Reshaping a nanobody against a DUF4279 protein

A proline sat among the helical residues of the target, a DUF4279 domain-containing protein from Betaproteobacteria, offering its nonpolar ring to a nanobody binder. All structures and binding effects described here were computed rather than measured, so however reasonable they seem, they remain predictions.

Target sequence: MSCILRVSGESLNVDSLLSEFQLEADRSWKKGEPRTLKGKLYTDSGANFVASGADLDEFNRQVNEATKYLEINAPVISEIVKFPGIQDAVLDFGVSLKEGYVTQFAYLPPKLIQLAASAGIGIEISHYACGNDDGEDS

Starting nanobody: QLQLVESGGGLVQAGGSMRLSCAASGSIKNYLMGWHRQAPGKQRELVAAIYRENTVYDDSVKGRFTISRDNTKNTVYLQMNSLKVEDTAVYYCARLPLLTPDNPYYWGQGTQVTVSS

Folding the sequences together gives this model.
């Protein structure tokens, strides 16, 4: 999953959020749960929703699909960002870094930027090194 | 099974107004509801959507169309003002997926809107 809407907060009751809006998250977590096998714990609670299933090397497709996702879901996202305990709401794009390239461009069109800002969400680009796009956890 | 039944379509002169209704067989209170349209030879496109008190509109209809809902009647409305010939299409009521691919679309059968010059 390469483009994800992520909502989170230190005091968020994620089960209440999902129940209030009758949502099924792609993934959810709770403050204090194990985040890594090395004993790091989540410092917040949150949930992920798939905004685009396009691959890490399909950035323009992620942008097009995420733009349509925001156009349709803006009314729901506007309610979610106001839910008690939400501190962060982010649209996260995944990009593979290609070996041997001097530069890679990630263009964010004005329409996407306007929709994200209007919905009260930020934009994040997660860069993945060549051959290392799974199991990455910090 | 949720059923959606559109009504209110027909023929109208350019500059005129029309109100579409969509009666749902079940509660719509906590669902993302919307109107789509499909003109001949074109793809079905979102016109407007509503969730609780929040609305979104396609740029081509902003300021002319208003989506609203009555939760006690389980009904969604589309008020269409200042109609143009290019608004001619079959209009579909829908319950749209909420943030997840596991929520299927539910479509009405559609109602024809024809705007004459």
């Amino acid at each position: 999953m390469s483009c994800i809407l992520r909502v989170s907060g230190e005091s968020l009751n994620v089960d209440s959020l999902l129940s209030e809006f009758q949502l099924e998250a792609d993934r959810s977590w709770k403050k204090g749960e194990p985040r890594t096998l090395k004993g790091k714990l989540y410092t917040d609670s949150g949930a992920n929703f798939v905004a685009s299933g396009a691959d890490l090397d399909e950035f323009n497709r992620q942008v097009n699909e995420a733009t349509k996702y925001l156009e349709i879901n803006a009314p729901v996202i506007s309610e979610i960002v106001k839910f008690p305990g939400i501190q962060d709401a982010v649209l996260d794009f995944g990009v593979s870094l290609k070996e041997g390239y001097v530069t890679q461009f990630a263009y964010l069109p004005p329409k996407l930027i306007q929709l994200a800002a209007s919905a009260g969400i930020g934009i994040e680009i997660s860069h993945y090194a060549c051959g290392n796009d799974d199991g990455e956890d910090s | 099974q949720l059923q959606l039944v559109e009504s209110g379509g027909g023929l109208v002169q350019a500059g005129g107004s029309m109100r579409l209704s969509c009666a749902a067989s079940g509660s719509i209170k906590n669902y993302l509801m919307g109107w789509h349209r499909q003109a001949p030879g074109k793809q079905r496109e979102l016109v407007a959507a509503i969730y609780r008190e929040n609305t979104v509109y396609d740029d081509s209809v902003k300021g002319r169309f208003t989506i609203s809902r009555d939760n006690t009647k389980n009904t969604v409305y589309l008020q269409m003002n200042s109609l143009k010939v290019e608004d001619t299409a079959v209009y579909y009521c829908a319950r749209l997926p909420l943030l997840t691919p596991d929520n299927p679309y539910y479509w009405g059968q559609g109602t024809q809107v024809t705007v004459s010059s």

Numbering runs sequentially along each chain, not by an antibody scheme. The proline, target Pro75, formed a hydrophobic patch with Phe21, Ile72 and Val76, bordered by acidic Glu20 and Glu79. The binder's CDR2 loop covered much of this area, while Leu99 in CDR3 lay among target Leu23, Phe49, Tyr69 and their neighbours.

Round 1 changed binder tyrosine 51 to methionine, asparagine 54 to tyrosine and leucine 99 to methionine. Predicted affinity decreased sharply. Binder Tyr51 and Asn54 had both rested against target Pro75 and Glu79, and Leu99 had occupied its hydrophobic pocket. The variant could not be placed reliably, and no single mutation could be blamed.

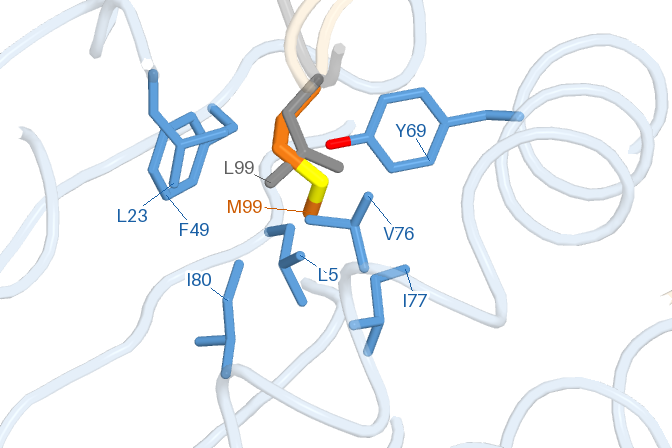
Binder leucine 99 to methionine near target Leu23, Phe49 and Tyr69, with the old side chain gray, the new one orange and target residues blue. Only one of the repeated predictions is pictured each time, with dashes for its possible hydrogen bonds; the description keeps to bonds found in a majority of the models.

In round 2, asparagine 54 to serine in CDR2 scored above the starting design and was carried forward. Serine kept the contact with target Pro75 and the hydrogen bond to Glu79. A hydrogen bond to the Pro75 backbone disappeared, as did binder Arg52's salt bridge to target Glu79, so the contacts did not explain the gain.

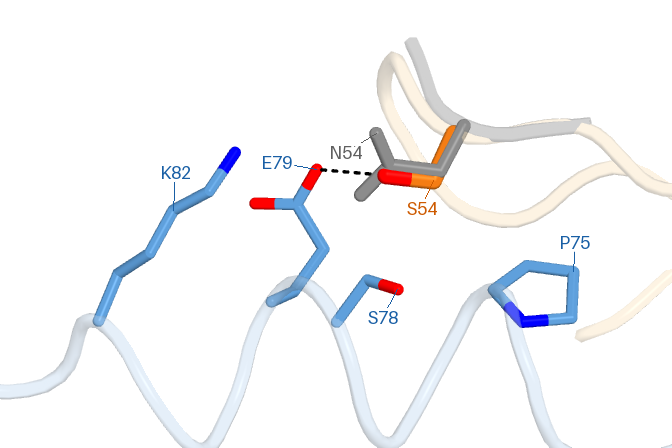
Binder asparagine 54 to serine beside target Pro75, Ser78, Glu79 and Lys82.

Round 3 combined arginine 52 to asparagine, leucine 99 to aspartate and proline 101 to isoleucine, a set expected to hurt binding badly. No dependable complex emerged. Binder Arg52 had paired with target Glu20, and binder Pro101 had touched target Val50 and Tyr69. Removing that charge pair while placing a carboxylate in the hydrophobic pocket was probably costly.

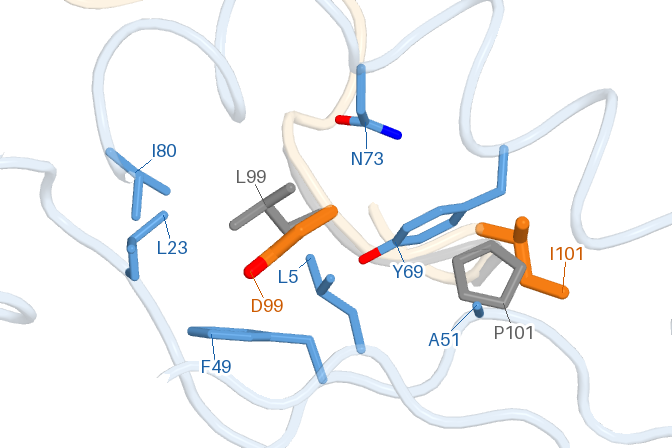
Binder leucine 99 to aspartate and proline 101 to isoleucine, overlaid on the earlier pose near target Phe49, Ala51 and Tyr69.

Proline 97 to lysine, in CDR3, came alone in round 4 and decreased predicted affinity. The proline had only grazed target Ile72 and Asn73. Lysine kept just the faint Asn73 contact, and binder Leu32 lost its packing against that target residue. Proline restricts the backbone, so it may have helped shape this version of the loop.

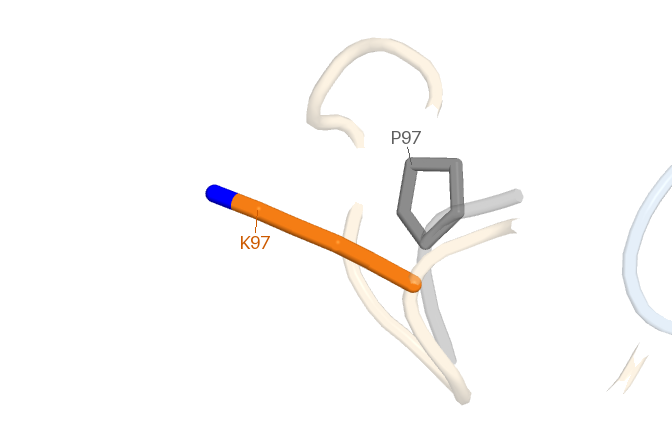
Binder proline 97 to lysine, with no target residue near enough to draw.

Round 5 made leucine 96 to methionine, proline 97 to lysine and leucine 98 to proline together. Predicted affinity increased, and all three were kept. Binder Lys97 now formed a salt bridge with target Glu24, and binder Pro98 preserved the packing against target Leu23 and Val76, although Met96 only brushed the target's Ile72. Binder Leu99 also reached target Leu5, and binder Glu53 gained a backbone hydrogen bond to target Glu79. The new proline may have oriented the lysine, which would explain why the same mutation fared differently with new neighbours.

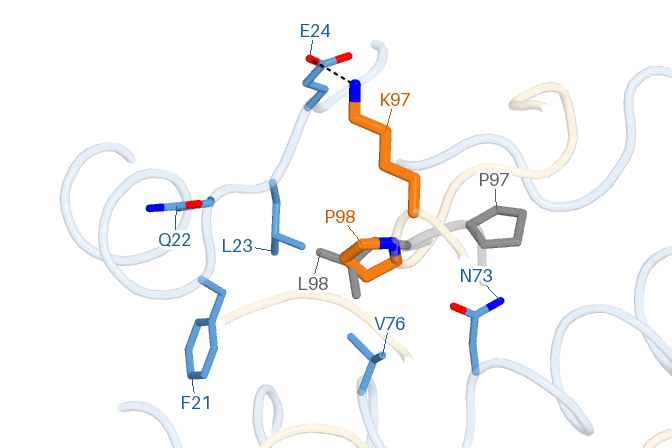
Binder leucine 98 to proline and proline 97 to lysine near target Leu23, Glu24 and Val76.

With serine 54 to glutamine, methionine 96 to tryptophan and leucine 99 to lysine, round 6 scored far below the best design so far. Its binding geometry was uncertain. Burying a charge where leucine had met target Leu5, Leu23 and Phe49 was a likely penalty, though the added bulk at the other two positions could have contributed.

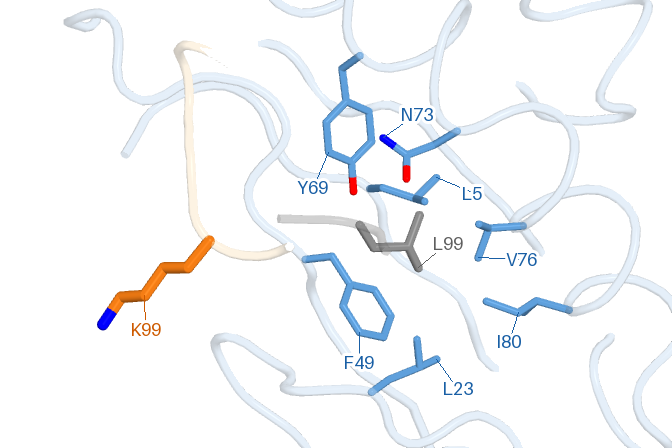
Binder leucine 99 to lysine, overlaid on the earlier pose among target Leu5, Leu23 and Phe49.

Round 7 touched all three binding loops, changing leucine 32 to isoleucine, tyrosine 51 to isoleucine and threonine 100 to tyrosine. A large decrease in predicted affinity followed. Binder Ile32 lost target Ile72 and Pro75, while binder Ile51 lost target Phe21 and Glu79, along with tyrosine's hydrogen bond to the Phe21 backbone. Binder Tyr100 made only glancing contacts. Isoleucine branches close to the backbone and apparently could not cover the same surface.

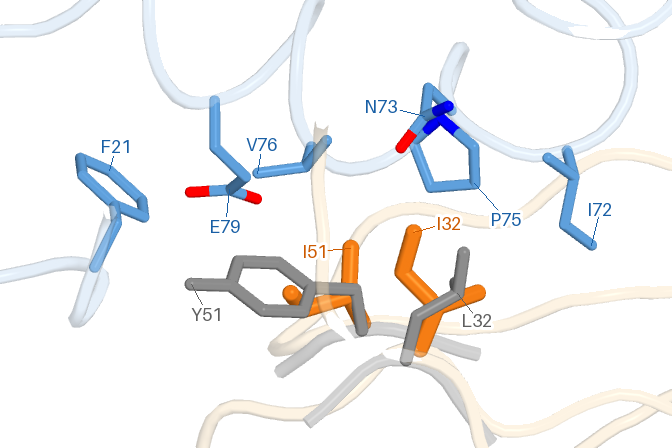
Binder tyrosine 51 to isoleucine and leucine 32 to isoleucine near target Phe21, Ile72, Pro75 and Glu79.

Tyrosine 31 to aspartate and tyrosine 51 to phenylalanine, in round 8, were expected to help binding and were both retained. Binder Phe51 gave up the hydrogen bond but still lay against target Phe21, Pro75, Val76 and Glu79, suggesting that the ring mattered more than the hydroxyl. Position 31 in CDR1 had no stable target contact before or after. Elsewhere, binder Asp59 regained a salt bridge to target Lys111, while binder Leu32 and Leu99 shed some packing. The credit belonged to the pair.

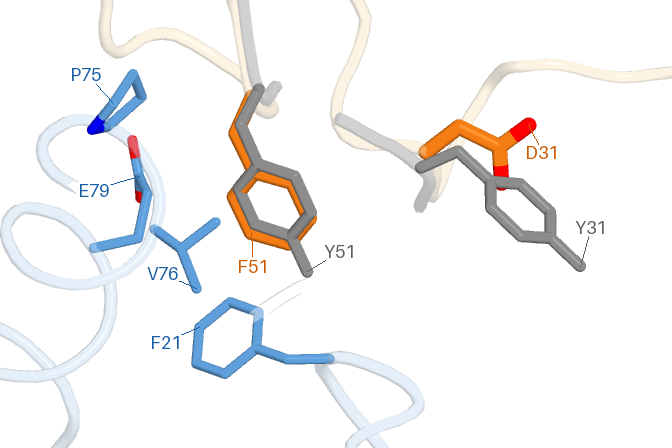
Binder tyrosine 51 to phenylalanine and tyrosine 31 to aspartate, shown with target Phe21, Pro75, Val76 and Glu79.

Round 9 changed only phenylalanine 51 to leucine, and it scored below the best design so far. Leucine still met target Phe21, Pro75 and Val76 but no longer Glu79. Among other losses, binder Arg52 gave up its hydrogen bond to the backbone of target Glu20. A broad, flat ring seemed to suit this patch better than a smaller aliphatic group.

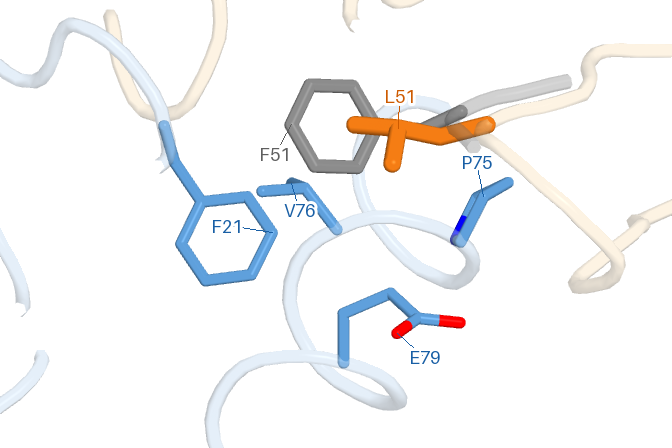
Binder phenylalanine 51 to leucine near target Phe21, Pro75, Val76 and Glu79.

In round 10, phenylalanine 51 to aspartate and leucine 99 to asparagine greatly decreased predicted affinity. The model found no convincing arrangement of the two proteins. Both mutations put polar groups where nonpolar side chains had packed, and binder Asp51 may also have been repelled by target Glu79.

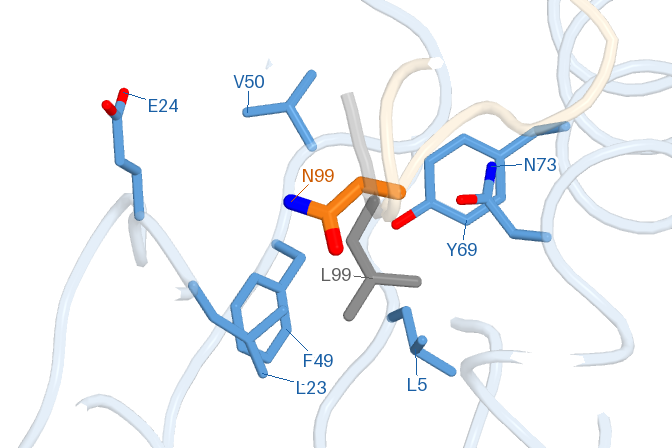
Binder leucine 99 to asparagine, overlaid on the earlier pose near target Leu23, Phe49 and Tyr69.

Threonine 100 to valine left predicted affinity essentially unchanged in round 11 and was not adopted. This CDR3 threonine had skimmed target Val50, Tyr69 and Asn73, whereas valine skimmed only Tyr69, and binder Met96 lost its packing against target Ile72. Exchanging a hydroxyl for a methyl group probably mattered little at the rim of the interface.

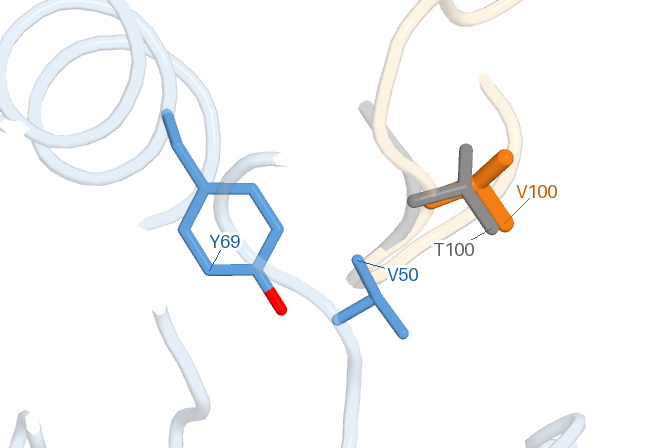
Binder threonine 100 to valine beside target Val50 and Tyr69.

Round 12, alanine 49 to leucine in CDR2, scored about level with the best design so far, which stayed in place. Leucine turned light contacts with target Ile72 and Pro75 into closer packing. However, the binder's framework lost Leu46's contact with target Ile72 and Asp59's salt bridge to target Lys111, so gains and losses may have cancelled.

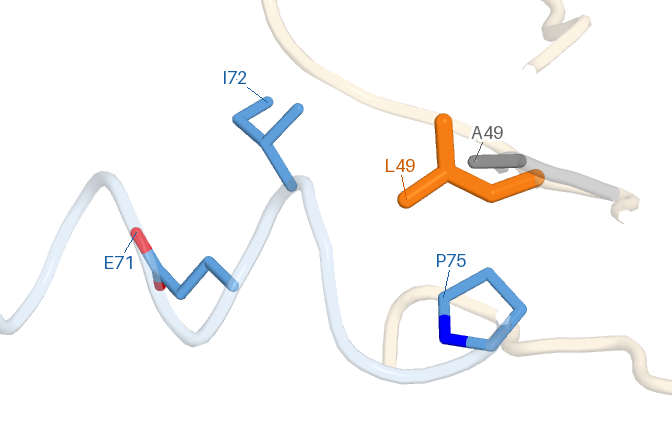
Binder alanine 49 to leucine near target Glu71, Ile72 and Pro75.

Round 13 paired arginine 52 to lysine with serine 54 to methionine and was expected to hurt binding severely. Although still positive, binder Lys52 lost the salt bridge and hydrogen bond to target Glu20, as well as the contact with Phe21. Binder Met54 lay against target Pro75 and Glu79 but made none of serine's hydrogen bonds. This acidic edge seemed to need well-placed donors as well as charge.

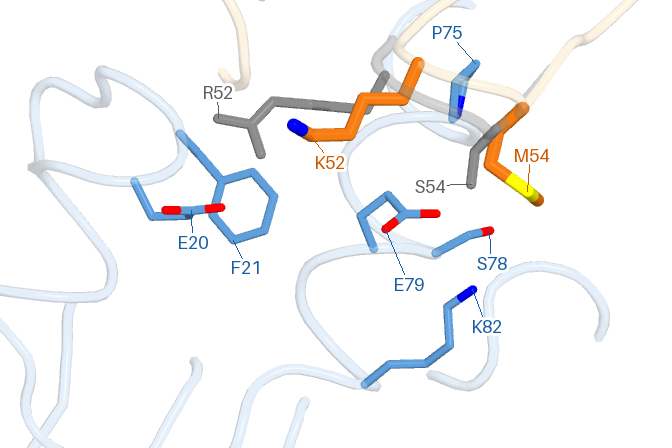
Binder serine 54 to methionine and arginine 52 to lysine near target Glu20, Phe21, Ser78 and Glu79.

Serine 54 to tryptophan, threonine 55 to glutamine and proline 101 to isoleucine made up round 14, and predicted affinity decreased steeply. Binder Trp54 spread onto target Ser78 and Lys82, and binder Ile101 onto target Ala51, Ser52 and Tyr69, while the new glutamine made no lasting contact. Yet position 54 lost its hydrogen bond to target Ser78 and its backbone bond to Glu79, and binder Arg52 and Leu99 lost target Glu79 and Val76, respectively. The extra bulk may have displaced more useful interactions.

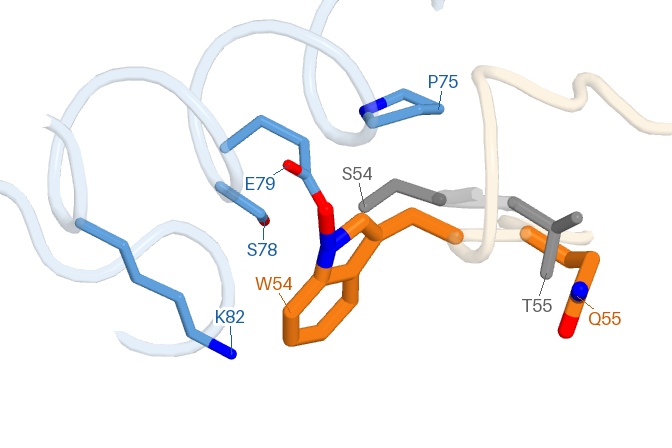
Binder serine 54 to tryptophan and threonine 55 to glutamine near target Pro75, Ser78, Glu79 and Lys82.

Round 15 introduced valine 56 to serine, threonine 100 to valine and proline 101 to alanine. It scored above the best design so far and replaced it. Binder Ser56 touched target Ala74 and Pro75 more lightly than valine had, and binder Val100 stayed peripheral. Binder Ala101 kept target Val50 and added Ala51, while binder Ala49 and Leu99 gained target Pro75 and Ile80, respectively. Since the threonine mutation had been neutral alone, the smaller side chains at 56 and 101 may have helped the loops settle.

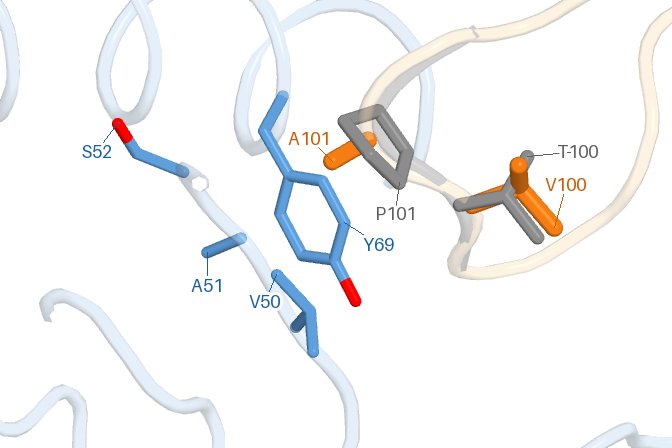
Binder proline 101 to alanine and threonine 100 to valine near target Val50, Ala51, Ser52 and Tyr69.

Lysine 29 to serine, asparagine 30 to lysine and tyrosine 105 to alanine, in round 16, were expected neither to help nor to hurt much and were not kept. In CDR1, position 29 had no consistent contact, and either side chain at 30 touched target Gln22. In CDR3, Ala105 lost tyrosine's contact with target Ile72, which appeared dispensable in this combination.

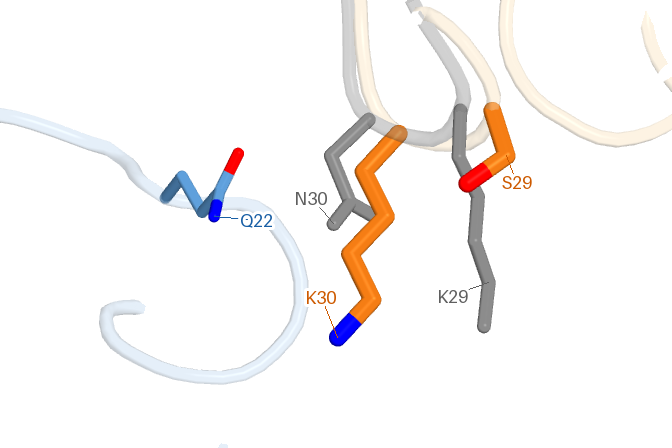
Binder asparagine 30 to lysine and lysine 29 to serine, shown with target Gln22.

Round 17 changed phenylalanine 51 to valine and arginine 52 to tyrosine, and scored far below the best design so far. Binder Val51 no longer reached target Phe21 or Glu79. Binder Tyr52 kept the hydrogen bond to target Glu20's backbone but could not replace the salt bridge. The backbones of binder Glu53 and Ser54 also released target Glu79, suggesting a wider loosening of CDR2.

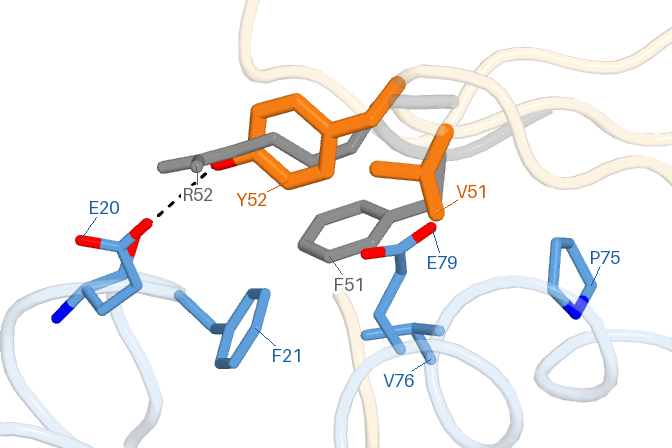
Binder phenylalanine 51 to valine and arginine 52 to tyrosine near target Glu20, Phe21 and Glu79.

In round 18, serine 54 to histidine and leucine 99 to alanine caused a large decrease in predicted affinity. Binder Ala99 kept its backbone hydrogen bonds to target Tyr69 and Asn73 but packed only against Phe49, probably leaving the pocket underfilled. Binder His54 still hydrogen bonded to target Glu79, but the backbone bonds from binder positions 53 and 54 were gone, so either mutation could have contributed.

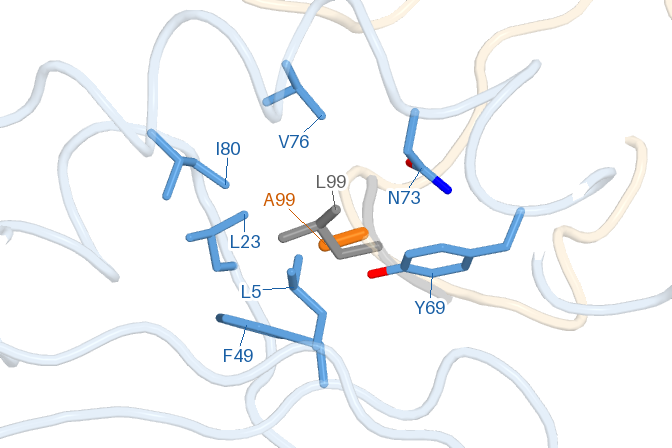
Binder leucine 99 to alanine among target Leu5, Leu23, Phe49, Tyr69 and Ile80.

The overall best design came from round 15 and scored far above the start. It carried Asp31, Phe51, Ser54, Ser56, Met96, Lys97, Pro98, Val100 and Ala101, and its interface was modelled with confidence.

Final nanobody: QLQLVESGGGLVQAGGSMRLSCAASGSIKNDLMGWHRQAPGKQRELVAAIFRESTSYDDSVKGRFTISRDNTKNTVYLQMNSLKVEDTAVYYCARMKPLVADNPYYWGQGTQVTVSS

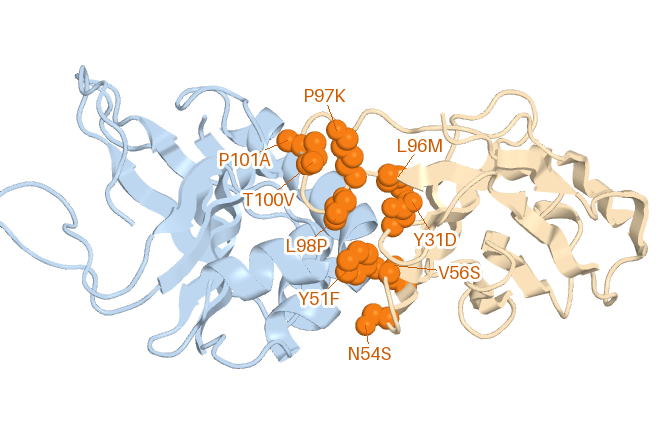
The final complex, with the target pale blue, the binder pale orange and side chains that differ from the start as orange spheres.

The predictions favored a binder with two anchors. In CDR3, Leu99 filled the target's hydrophobic pocket while its backbone bonded to target Tyr69 and Asn73. Every variant that replaced it fared far worse, though always alongside other mutations. In CDR2, the predictions favored an aromatic ring at 51 over target Phe21, Pro75 and Val76, arginine at 52 for target Glu20, and a small hydrogen-bonding serine at 54 beside target Glu79.

Around those anchors, they favored nonpolar support from binder Leu32, Pro98 and Ala101, and accepted Lys97 when Met96 and Pro98 came with it, while binder positions 49 and 100 tolerated the single changes tried. The choices they suggested avoiding were a charged, polar or very short side chain at 99, loss of the ring at 51, replacement of the arginine at 52 and bulk at 54.